# Swaps in a minibinder against an AsnC family regulator

The target was an AsnC family transcriptional regulator from Desulfonatronum.

Target sequence: MKIPTKIRYGLRFLLDVAEHGDQGVVTLREASLRQGISQKYLWQVVAPLKSAGLITSERGKDGGFRLAREPGDVTIRDVYTAIEGGCALVGCLSRPATCPRHEHCEVRDVWDEISQGLGKLMQEFTLEQILERESKRRTAQGPDYSI

Starting binder sequence: SRALYERARRLAREYIRTGSEEVADALLNLLMDEASSEEKEQSVVKFHEALDYGVEFSLEDFYALIDYVFN

A model of the two together, with the target as the first chain:
């Protein structure tokens, strides 16, 4: 199972905004340069993130963004849901009306349970926690090659 | 540009040789920057999504995408 590229890029964008937004807005150009992601690609993930209420935009030639919530209030599940619309494993699409009326699909129930568990786990990781882990890693490795 | 076109083709060859996700990211972000229309941008994104789902593209498939974006 792979994490979709749009989620990887969306998460990197939100982490960039969270880390560098304390002095104002972060522009797509700034995030693009720091993260090595095309501005055009970032634009593809900004719309769903904004629609989900995770970022707000401000007017300008280059545009600017800030988090709409505190970094400690934005989870990986929020990002995943904004971009994909739900957990990747949610998808047992059995139609009850087309199944035998008195039969449960035990396989569907297992997949639903796994999907709920993944959703709960994704809620345990916030942008703040990820930034803290990155800071600890850089401190342990030394500063000169962690640009 | 001619230099960017040749760089894209080198990245495609490197990806075929190594399978490196970082090389694919570098190539497809280069192509996003060079895409001159929304239609070309969507083609690059769809190609990248296919890679995420495990589609195995040949070198010729990469070259076809590169040619499409640069032409």
């Amino acid at each position: 199972m792979k994490i979709p590229t749009k989620i990887r890029y969306g998460l990197r964008f939100l982490l960039d905004v969270a880390e560098h937004g304390d002095q104002g807005v972060v522009t797509l150009r700034e995030a693009s340069l720091r993260q090595g992601i095309s501005q055009k690609y970032l634009w593809q993930v900004v719309a769903p993130l904004k629609s989900a209420g995770l970022i707000t935009s401000e007017r300008g030639k280059d545009g600017g963004f800030r988090l709409a919530r505190e970094p400690g209030d934005v989870t990986i599940r929020d990002v995943y849901t904004a971009i994909e619309g739900g957990c990747a494993l949610v998808g047992c699409l059995s139609r009850p009306a087309t199944c035998p009326r008195h039969e449960h699909c035990e396989v569907r129930d297992v997949w639903d349970e796994i999907s709920q568990g993944l959703g709960k786990l994704m809620q345990e990781f916030t942008l703040e926690q990820i930034l803290e882990r990155e800071s600890k890693r850089r401190t342990a490795q030394g500063p000169d090659y962690s640009i | 540009s001619r230099a960017l076109y040749e760089r894209a083709r080198r990245l495609a060859r490197e990806y075929i040789r190594t399978g490196s996700e970082e090389v694919a990211d570098a190539l497809l972000n280069l192509l996003m920057d060079e895409a001159s229309s929304e239609e070309k941008e969507q083609s690059v994104v769809k190609f990248h999504e296919a890679l995420d789902y495990g589609v195995e593209f040949s070198l010729e498939d990469f070259y076809a995408l590169i040619d499409y974006v640069f032409n």

All structures and binding effects here were computed, and only experiments could confirm them.

## 1. H48->W

Binder H48, on helix 3, lay against target T5 and Y41 and hydrogen-bonded to the latter. The swap was expected to enhance affinity greatly, and this mutant became the best design so far. W48 only grazed T5, but on helix 2, binder L28 gained contact with target Y9 and Y41, and binder N29 with target I37. The larger ring may have helped indirectly, by changing how helix 2 settled.

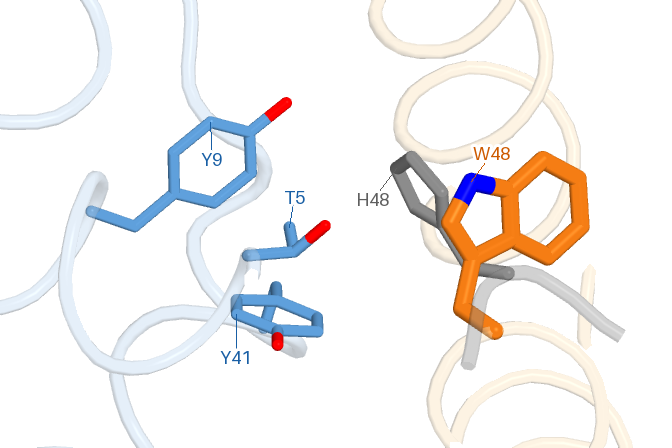
H48->W, with the old side chain in gray, the new one in orange and target T5, Y9 and Y41 in blue. Only one of the repeated predictions is pictured each time, with dashes for its possible hydrogen bonds; the text goes by what most predictions agree on, which may be fewer bonds.

## 2. D33->T + E49->P

Binder D33, on helix 2, hydrogen-bonded to target S38 and, through its backbone, to K40. Binder E49, on helix 3, had no lasting contact in this design. The pair was predicted to be very harmful and was dropped. No reliable bound structure emerged. Proline could have distorted helix 3 and threonine could have upset the S38 bond, but the effects were not separated.

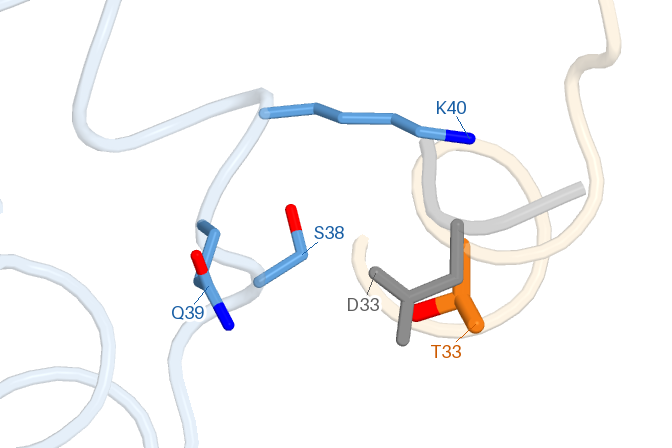
D33->T beside target S38, Q39 and K40.

## 3. E49->L

This mutant changed only binder E49, which had no persistent partner. Leucine was expected to reduce affinity, so glutamate stayed. L49 found no partner either, leaving the result unexplained by contacts. E49 had formed a salt bridge with target K6 in the starting design, so a negative charge may have been useful there.

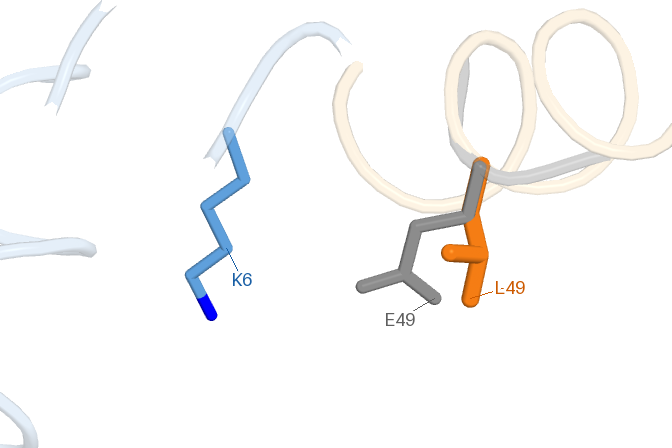
E49->L near target K6.

## 4. G19->K

Binder G19 sat in the loop between helices 1 and 2, clear of the target. Lysine was predicted to be helpful and was carried forward with W48. K19 also stayed off the target, so the contacts offered no explanation, though a change in loop shape or overall charge was possible.

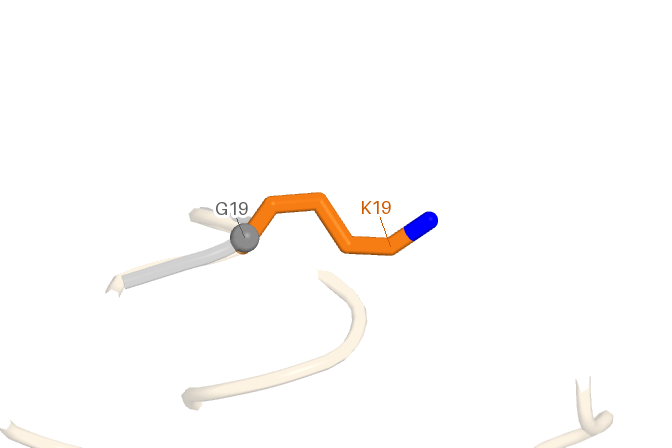
G19->K, with no target residue close enough to be drawn.

## 5. L28->K

On helix 2, binder L28 rested against target Y9 and Y41. The swap was expected to reduce affinity sharply and was discarded. The mutant could not be placed on the target with confidence, probably because a charged group was costly to bury against two aromatic rings.

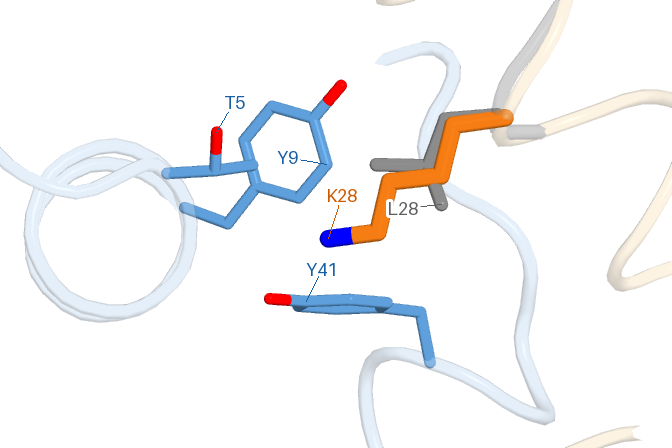
L28->K laid onto the earlier design's pose, with target T5, Y9 and Y41.

## 6. Q42->N

Binder Q42, on helix 3, hydrogen-bonded to target Q44. Shortening it was predicted to be harmless but no improvement, and Q42 was retained. N42 only just reached Q44, which suggested that this bond contributed little.

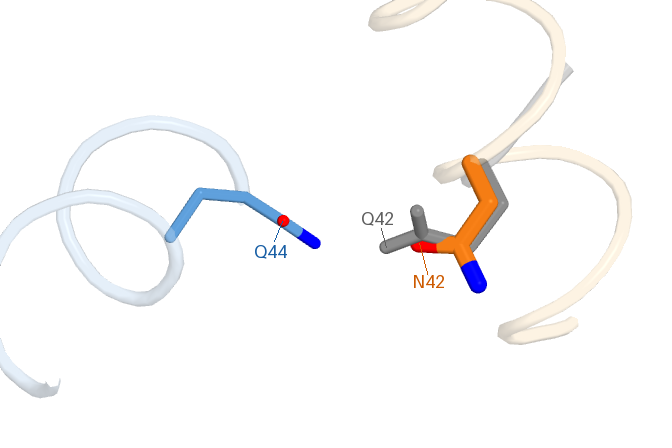
Q42->N next to target Q44.

## 7. D25->N + M32->Q

Both swaps fell on binder helix 2. D25 formed a salt bridge with target R8 and both touched and hydrogen-bonded to target Y9, while M32 lay against target K40 and Y41. Together they were predicted to be severely harmful, and neither was kept. The binding arrangement became uncertain. Neutralizing the partner of R8, making a nonpolar contact polar, or both could have been responsible.

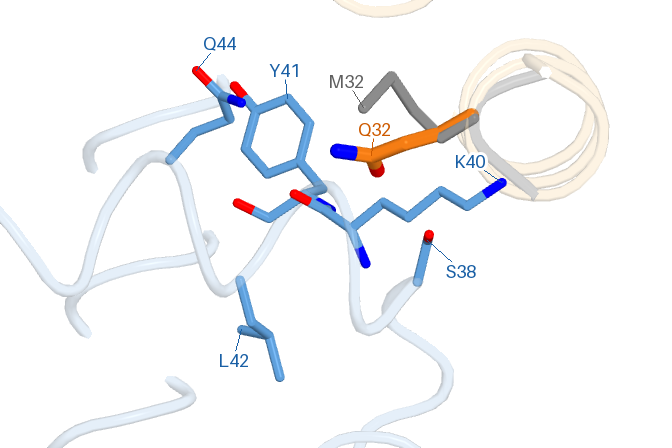
M32->Q overlaid on the earlier design's pose, with target S38, K40, Y41, L42 and Q44.

## 8. E41->D

Binder E41, on helix 3, leaned on target K40. Affinity was expected to stay about level, so the best design so far stood. D41 made a salt bridge with K40 and binder D52 gained one with target K2, while the backbone of binder D33 lost its bond to K40. These changes may have offset each other.

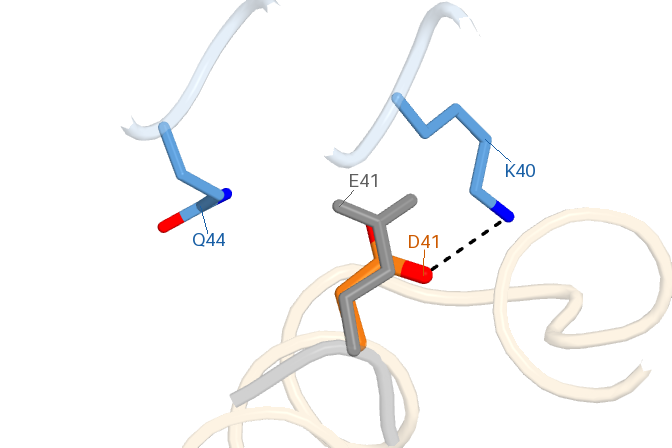
E41->D with target K40 and Q44.

## 9. E41->D + D52->L

The swap at binder E41, beside target K40, returned with a second on helix 3. Binder D52 touched target P4 and T5 and hydrogen-bonded to both the backbone and side chain of T5. This mutant was expected to reduce affinity greatly and was set aside. It gave no dependable complex. Because E41->D alone had been tolerated, the likely cause was L52, whose side chain could make neither hydrogen bond.

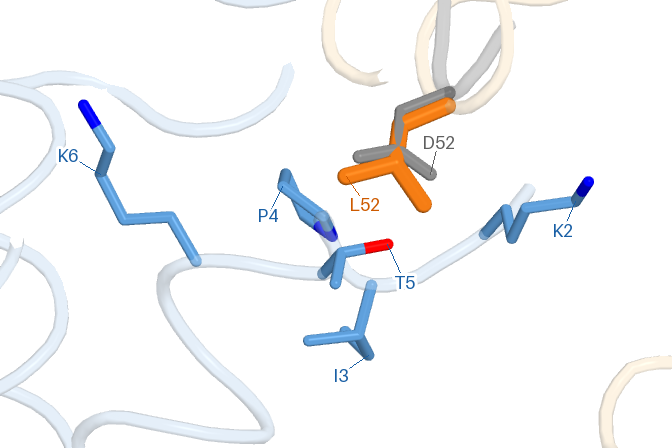
D52->L placed on the earlier design's pose, with target K2, I3, P4, T5 and K6.

## 10. E21->V + L51->S

Binder E21, on helix 2, lay along target R8 in a salt bridge, and binder L51, on helix 3, brushed target K2. The pair was predicted to be neutral and was not adopted. V21 kept only a faint contact with R8, and S51 still skimmed K2. The bridge seemed dispensable, perhaps because binder D25 also paired with R8.

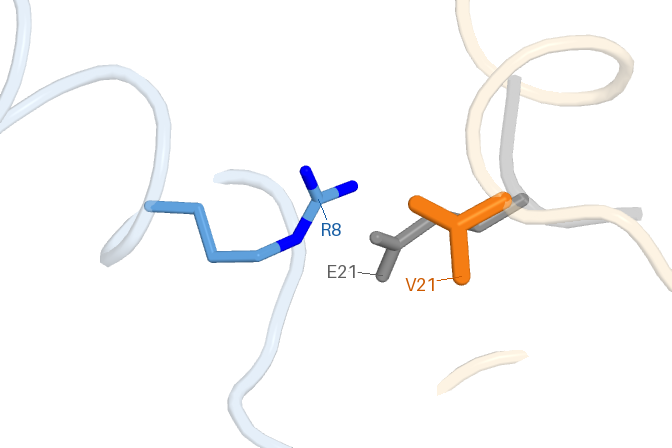
E21->V beside target R8.

## 11. Y53->R + Y68->K

Binder Y53, on helix 3, hydrogen-bonded to target E84, whereas binder Y68, on helix 4, had no regular target contact. These swaps were expected to enhance affinity, and both joined W48 and K19 in the best design so far. Neither new side chain held a contact with the target, so the gain had no clear structural explanation and could not be assigned to either swap.

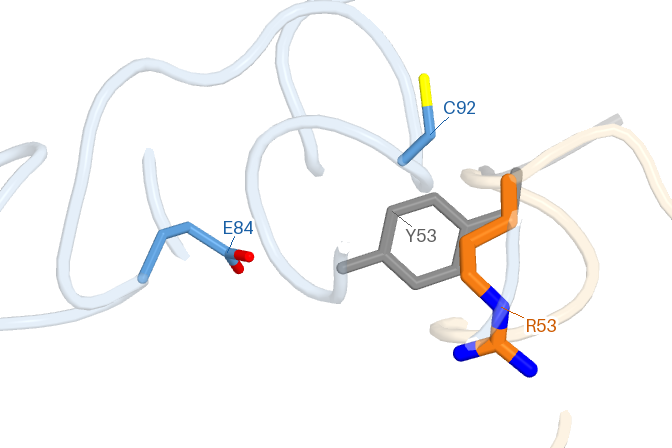
Y53->R with target E84 and C92.

## 12. E41->D + Q42->F

Binder E41 touched target K40, and its neighbor Q42 hydrogen-bonded to target Q44. The combination was predicted to be harmful and was left behind. D41 again formed a salt bridge with K40, whose bond to the binder backbone shifted from D33 to M32, and F42 lost touch with Q44. Since E41->D and Q42->N had each been tolerated in an earlier design, the bulky nonpolar ring seemed a likelier cause than the missing Q44 bond.

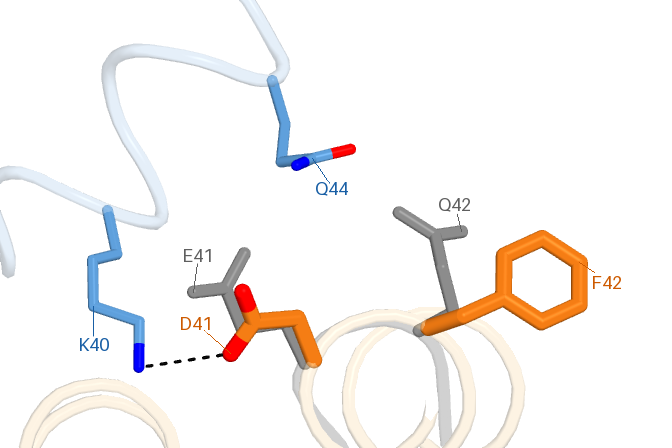
E41->D + Q42->F facing target K40 and Q44.

## 13. N29->D

From helix 2, binder N29 touched target I37 and S38 and hydrogen-bonded to target Y9 and the S38 backbone. Aspartate was expected to reduce affinity steeply, so N29 remained. No trustworthy binding mode was found. Aspartate has nearly the same shape as asparagine, which pointed to the loss of a hydrogen-bond donor or the burial of a charge.

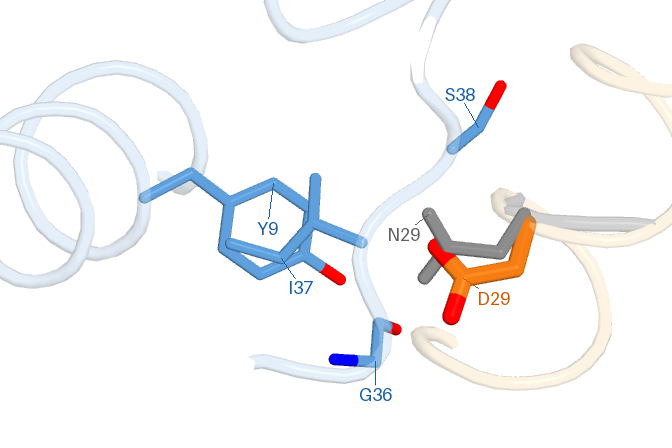
N29->D laid onto the earlier design's pose, with target Y9, G36, I37 and S38.

## 14. I16->A

Binder I16, on helix 1, did not engage the target. Trimming it was predicted to be harmless, though without benefit, and the swap was not kept. A16 was also away from the interface, which probably explained the indifference.

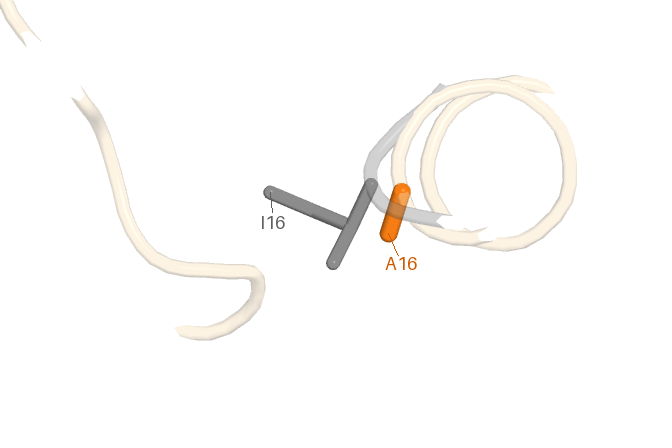
I16->A, with no target residue near enough to show.

## 15. E22->V + E49->D

Binder E22, on helix 2, had no stable target partner, while binder E49 formed a salt bridge with target K6 in the best design so far. Little change in affinity was expected, and neither swap was taken up. V22 stayed unengaged and D49 preserved the bridge. Set beside E49->L, this suggested that charge mattered more than length at position 49.

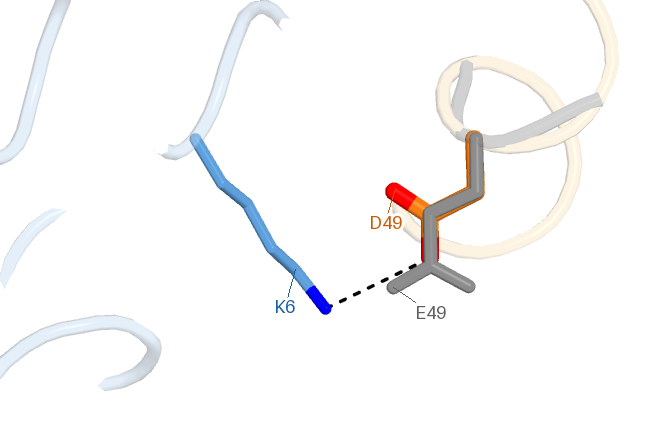
E49->D near target K6.

## 16. D33->G + Q42->N

Binder D33 hydrogen-bonded to target S38 and, by its backbone, to K40, while binder Q42 bonded to target Q44. The mutant was predicted to be highly harmful and was rejected. G33 made only glancing contact with S38 and K40, and N42 held no partner. Q42->N had been harmless in an earlier design, so suspicion fell on glycine, which lacks a side chain to bond with S38 and tends to loosen helices.

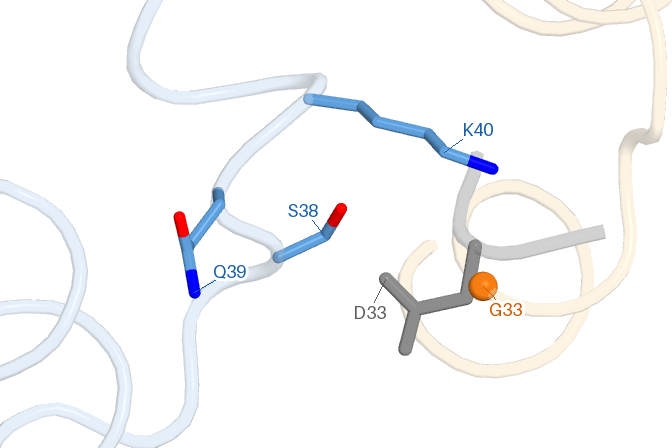
D33->G beside target S38, Q39 and K40.

## The final design

The best design overall carried G19->K + H48->W + Y53->R + Y68->K. Together these swaps were expected to enhance affinity greatly over the start, and the interface was predicted with confidence.

Final binder sequence: SRALYERARRLAREYIRTKSEEVADALLNLLMDEASSEEKEQSVVKFWEALDRGVEFSLEDFYALIDKVFN

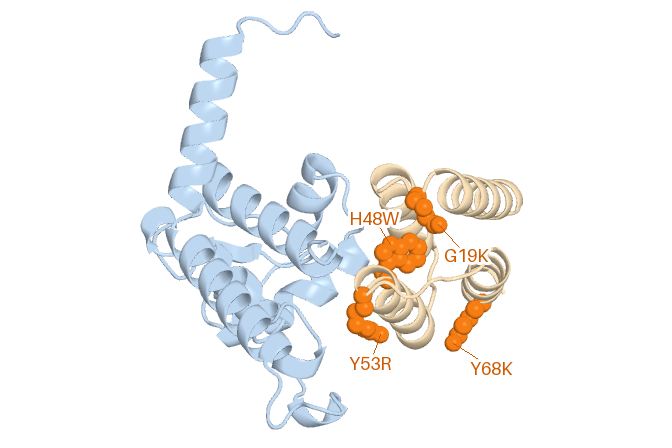
The final complex, with the target in pale blue, the binder in pale orange and the side chains that differ from the start as orange spheres.

## What the target wanted from a binder

On binder helix 2, the predictions favored a nonpolar L28 against target Y9 and Y41, a neutral amide at N29 to bond with target Y9 and the S38 backbone, and probably an aspartate at 33 for S38. Acidic D25 by target R8 and nonpolar M32 by target K40 and Y41 also looked worth keeping, although they were changed only together.

On helix 3, they favored tryptophan at 48, an acid of either length at 49 near target K6, and a hydrogen-bonding aspartate at 52 against target T5. Binder positions 21, 41, 42 and 51 tolerated some change. K19 and the R53 and K68 pair were predicted to help without lasting target contacts.

The predictions argued against lysine at binder position 28, an acid at 29 and leucine at 49. Less directly, from paired swaps, they disfavored leucine at 52, phenylalanine at 42 and helix breakers at 33 or 49.